A glutamate in a surface loop was the most distinctive residue of this site on a HIT family protein from the Terrabacteria group. The site also included an asparagine-bearing loop and a hydrophobic stretch of isoleucine, proline and tyrosine side chains. The binder was an antibody Fv.

Target sequence: MNDCIFCKIIKGDIPSYTVYENDDVKAFLDTNPNADGHVLVVPKTHYENLFDTPDEMLTKMIDTIKTEIYPLLKEKLHVDGLTICQNNFHGQEVKHFHIHLIPRYKQDAFKCTFDESQVHPVADTYEKLKD

Starting Fv: VH: EVQLVQSGAEVKKPGSSVKVSCKASGGSFSSSSISWVRQAPGQGLEWMGGIDPFFDYTNYAQKFQGRVTITADESTSTAYMELSSLRSEDTAVYYCARSTQGGVIGSVYFLSWGQGTLVTVSS VL: NFMLTQPHSVSESPGKTVTISCTRSSGDIGNRPVYWYQQRPGSAPTTVIYRNDRRPSGVPDRFSGSIDSSSNSASLTISGLKTEDEADYYCQSGSYQNLALVFGGGTKLTVL

Nothing was measured in the laboratory: all structures and outcomes were computed predictions. Numbering runs sequentially along each chain. Antibody residues are labelled heavy or light, and the others belong to the target. Each variant was compared with its parent, the best design up to that point.

## Variant 1: three aromatic positions

Heavy F54I, heavy Y57V and light Y96A together were predicted to weaken binding greatly. In the parent, heavy F54 lay against Y17, heavy Y57 against I14 and P15, and light Y96 against I5 and V94. The variant could not be placed reliably, perhaps because smaller side chains covered these hydrophobic surfaces poorly.

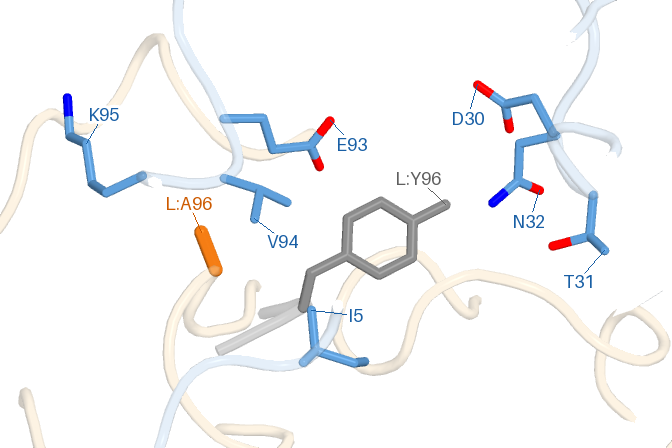
Light Y96A near I5 and V94, with the old side chain gray, the new one orange and target residues blue. In every panel, a dashed line is a polar contact in that particular model; the text counts only contacts that most of the models share.

## Variant 2: heavy 57 and 105, light 97

With heavy Y57L, heavy I105M and light Q97V, the Fv was far less likely to bind, by the model. Both heavy residues had rested on I14, while light Q97 had only grazed the target. No dependable pose emerged, suggesting that hydrophobic character alone was insufficient.

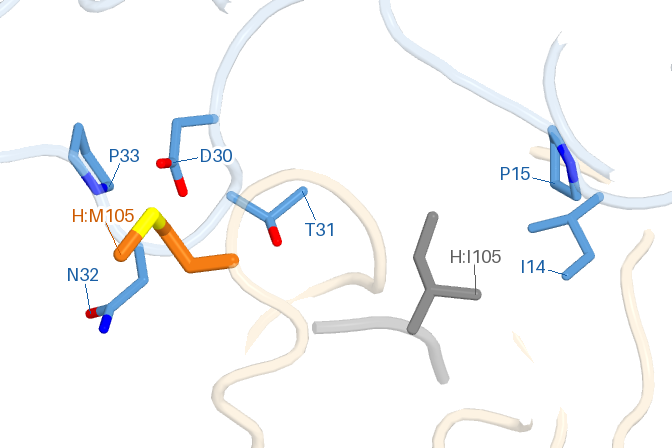
Heavy I105M, laid onto the parent's pose, near I14 and P15.

## Variant 3: heavy 57 and CDR-L1

The modelled interaction became much weaker with heavy Y57Q, light D28I and light R32K. Light D28 had hydrogen-bonded to H90, and light R32 had formed a salt bridge with E93. Lysine kept the charge, but isoleucine offered no polar group and glutamine no ring. The new contacts were uncertain.

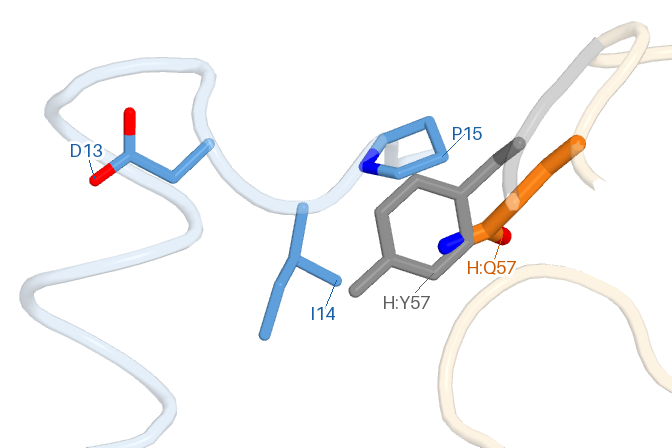
Heavy Y57Q beside D13, I14 and P15.

## Variant 4: heavy 57 and light 95

Pairing heavy Y57Q with light S95Y sharply weakened predicted binding. No reliable pose was found. Removing the ring from I14 and P15 may have been responsible, as may adding bulk where light S95 had brushed E93.

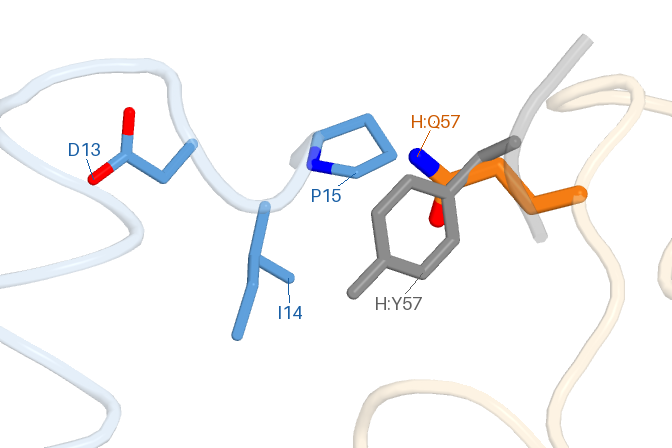
Heavy Y57Q and the target stretch from D13 to P15.

## Variant 5: the three light-chain loops

Light D28E, R51L and Y96N made binding far less likely, by the model. The original residues had hydrogen-bonded to H90, hydrogen-bonded to N32, and covered I5 and V94, respectively. Leucine lacked arginine's donors and asparagine lacked tyrosine's broad face, but without a trustworthy pose the cause remained open.

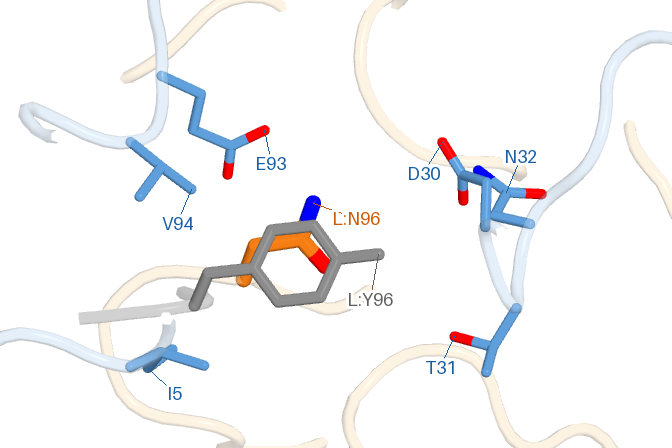
Light Y96N near I5, E93 and V94.

## Variant 6: heavy 55, light 33 and 96

Heavy F55S, light P33L and light Y96R left predicted binding about the same, and the parent was retained. Heavy S55 kept contact with P15 but lost S16 and Y17, and light L33 scarcely reached N32. Light R96 traded I5 and V94 for a salt bridge to D30, plus packing and a backbone hydrogen bond with E93. Heavy V104 also settled against I14 and P15. The gains plausibly offset the losses.

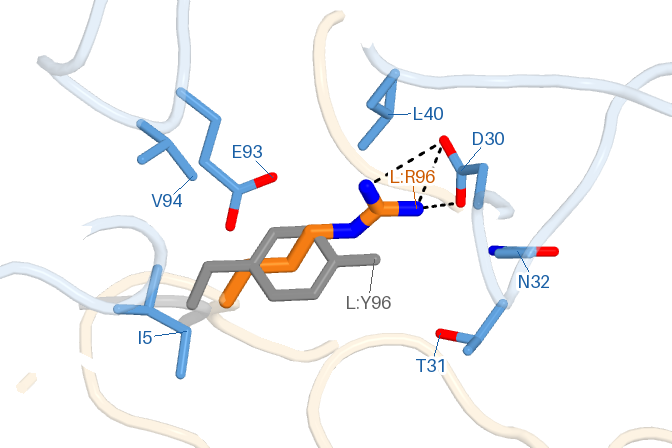
Light Y96R among I5, D30, E93 and V94.

## Variant 7: heavy 55, 57 and 105

Heavy F55L, Y57V and I105Y were predicted to weaken binding severely. The parent residues had jointly covered I14 through Y17. Shrinking two while enlarging the third may have spoiled that fit, although the variant's position was too uncertain to tell.

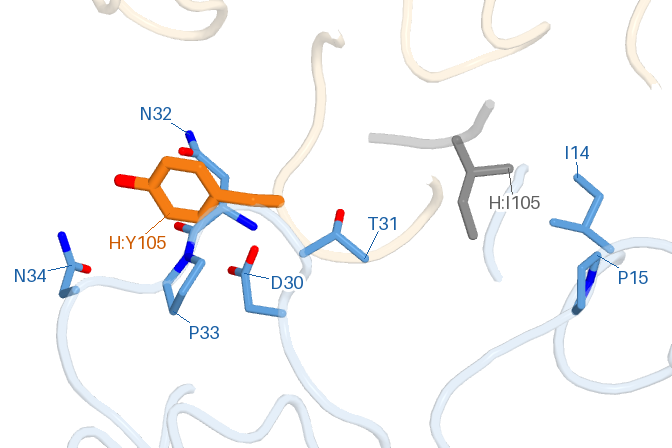
Heavy I105Y, superimposed on the parent's pose, near I14, P15 and N32.

## Variant 8: two histidines

Introducing heavy Y57H and light R32H made the modelled interaction far weaker. No credible pose remained. Histidine, smaller than tyrosine and mostly uncharged at neutral pH, probably substituted poorly in the packing on I14 and P15, the salt bridge to E93, or both.

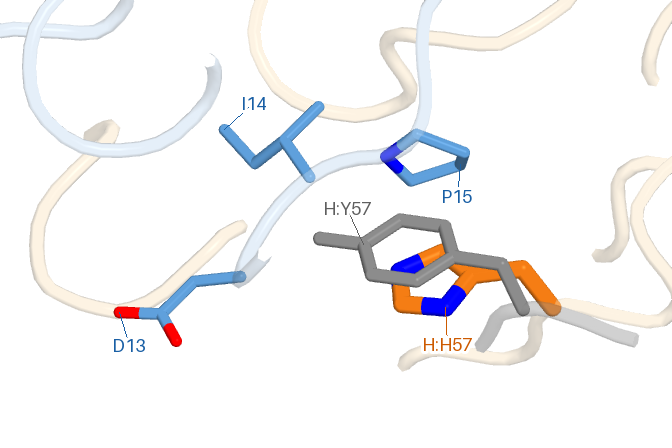
Heavy Y57H next to I14 and P15.

## Variant 9: heavy 53, 54 and 107

Heavy P53I, F54Y and S107T were predicted to strengthen binding, and this variant became the parent. Heavy Y54 kept a ring against Y17, and heavy T107 hydrogen-bonded to N32 where serine had simply packed. Heavy 53 made no stable target contact before or after. The new bond may have helped, but its contribution was not isolated.

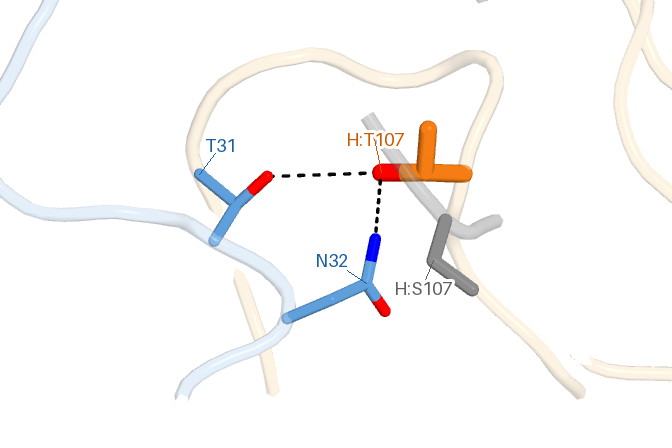
Heavy S107T beside T31 and N32.

## Variant 10: heavy 57 and 103

The Fv carrying heavy Y57H and G103S was less likely to bind, by the model. Heavy H57 held P15 but lost I14. Heavy S103 packed more closely on T31, light R24 gained a salt bridge to E93, and light N31 met G91, yet these additions apparently did not compensate.

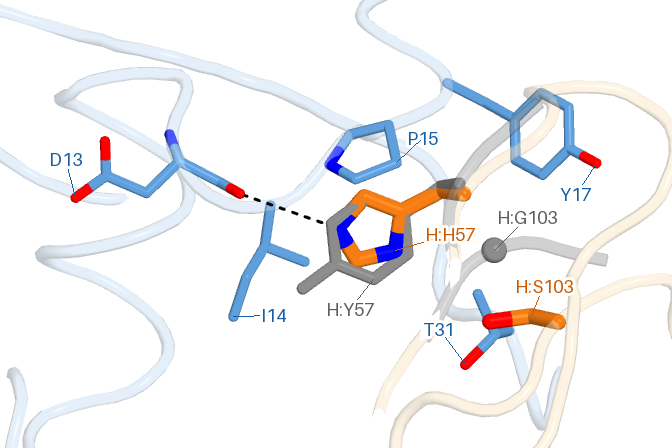
Heavy Y57H and G103S with I14, P15 and T31.

## Variant 11: heavy 31, 107 and 111

The modelled interaction grew stronger with heavy S31K, T107S and L111E, which were carried forward. Restoring serine at heavy 107 gave up the hydrogen bond to N32, and neither new charged residue contacted the target steadily. The contacts did not explain the gain.

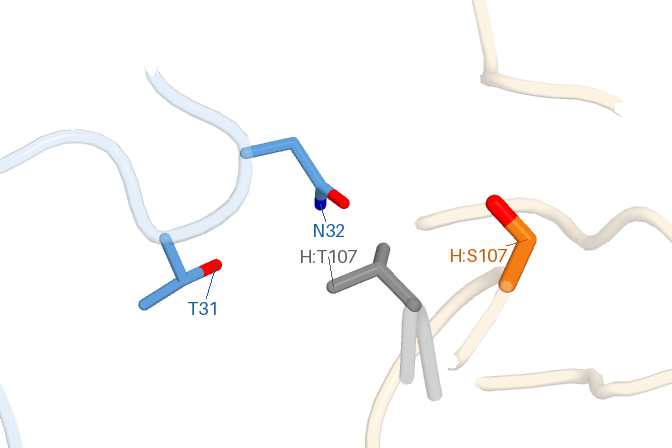
Heavy T107S beside T31 and N32.

## Variant 12: light 28 and 51

Light D28Q and R51I were predicted to weaken binding. Light Q28 turned a glancing contact with H90 into packing and a hydrogen bond. Light I51, however, lost the arginine's hydrogen bond to the P33 backbone and made no lasting contact, which was probably the costlier change.

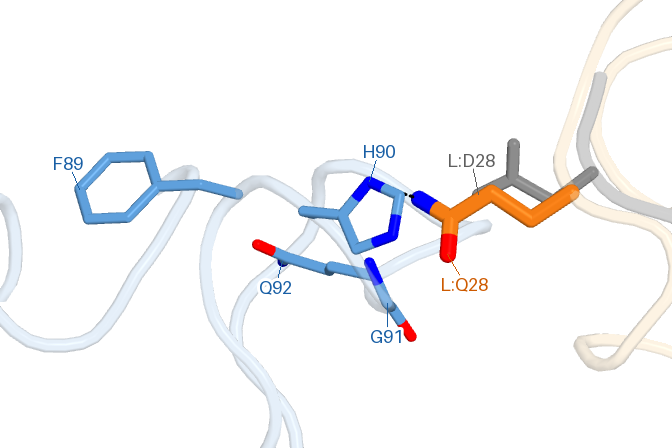
Light D28Q near H90 and G91.

## Variant 13: heavy 57 and CDR-L3

Heavy Y57N, light Y96R and light L99G left the Fv much less likely to bind, by the model. Light R96 again bonded to D30 and E93, this time keeping V94, and light R51 gained a hydrogen bond to N34. However, heavy N57 and light G99 both lost I14, and light R96 left I5. The polar gains seemingly could not replace the packing on these isoleucines.

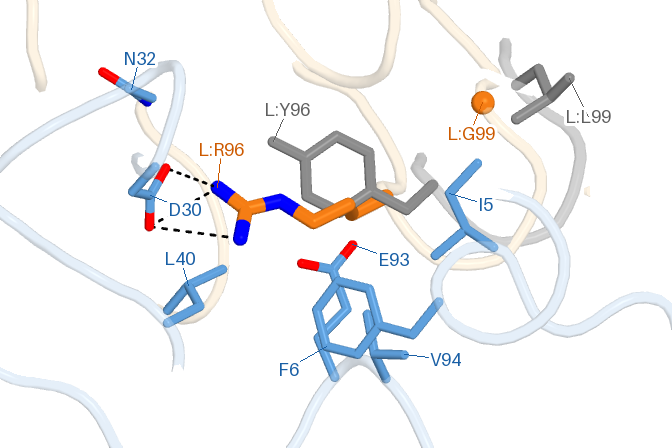
Light Y96R and L99G with I5, D30, E93 and V94.

## Variant 14: heavy 55 and 58

Predicted binding strengthened with heavy F55L and T58P, giving a new parent. Leucine covered P15, S16 and Y17 as phenylalanine had. Heavy P58 had no steady target contact but may have restrained the loop. Hydrogen bonds appeared between heavy D52 and Y17, light D28 and H90, and the heavy S107 backbone and N32. Meanwhile, heavy I105 lost its packing on I14, as did light Y96 on V94.

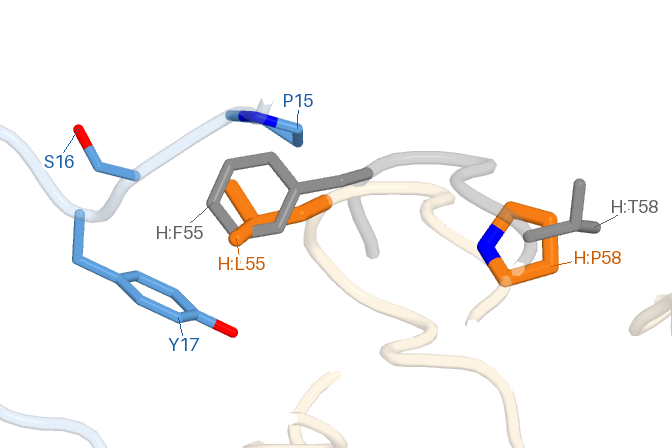
Heavy F55L and T58P with P15, S16 and Y17.

## Variant 15: heavy 55, light 95 and 97

Heavy L55M, light S95H and light Q97L made the modelled interaction much weaker. Methionine preserved the leucine's contacts, pointing to the light chain as the likelier cause. Light S95 had hydrogen-bonded to E93, while light Q97 had bonded to the D3 and I5 backbones and, through its own backbone, to E93. Both replacements merely skimmed E93. Light Y96 regained V94, but heavy S107 lost its bond to N32 and light L99 left I14.

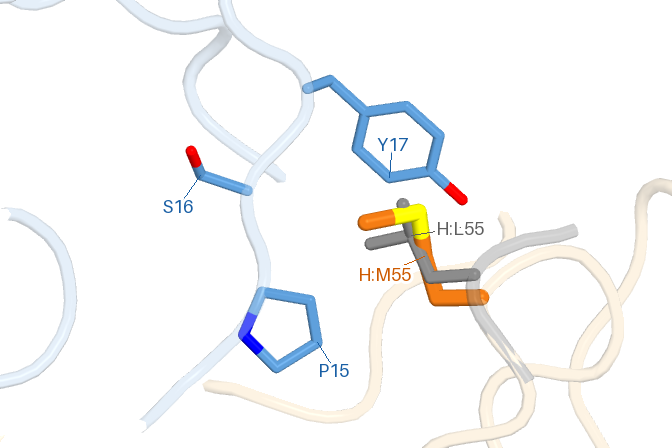
Heavy L55M against P15, S16 and Y17.

## The best design and what the predictions favored

Variant 14 was the best overall and was far more likely to bind than the start, by the model. It carried heavy S31K, P53I, F54Y, F55L, T58P and L111E, with an unchanged light chain.

Final Fv: VH: EVQLVQSGAEVKKPGSSVKVSCKASGGSFSKSSISWVRQAPGQGLEWMGGIDIYLDYPNYAQKFQGRVTITADESTSTAYMELSSLRSEDTAVYYCARSTQGGVIGSVYFESWGQGTLVTVSS VL: NFMLTQPHSVSESPGKTVTISCTRSSGDIGNRPVYWYQQRPGSAPTTVIYRNDRRPSGVPDRFSGSIDSSSNSASLTISGLKTEDEADYYCQSGSYQNLALVFGGGTKLTVL

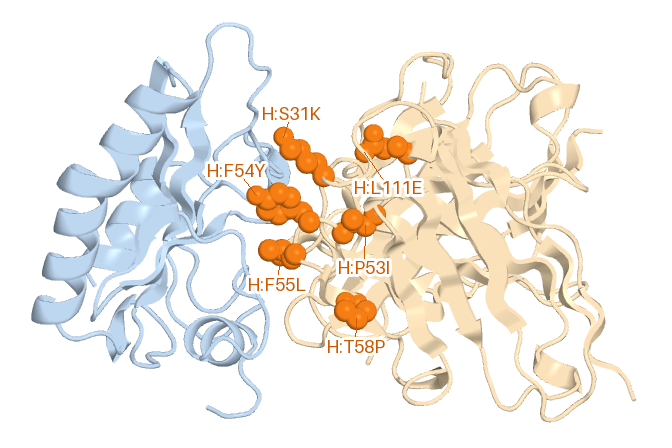
The final complex, with the target pale blue, the binder pale orange and side chains that differ from the start as orange spheres.

The predictions favored hydrophobic cover from I14 to Y17: an aromatic ring at heavy 54, a sizeable nonpolar residue such as leucine at heavy 55, and tyrosine at heavy 57. Every variant replacing that tyrosine fared worse, although it was never mutated alone. Light Y96 extended the cover to I5 and F6, and light L99 to I5 and I14.

Around the target's polar loops, the model favored light R32 to pair with E93, a small hydroxyl side chain at light 95, and glutamine at light 97 to reach the target backbone. Light R51 supplied hydrogen bonds to N32, P33 and N34, and light D28 engaged H90. The predictions argued against putting aliphatic residues at light 51 or 97, and against uncovering I5 and I14 in exchange for extra polar contacts.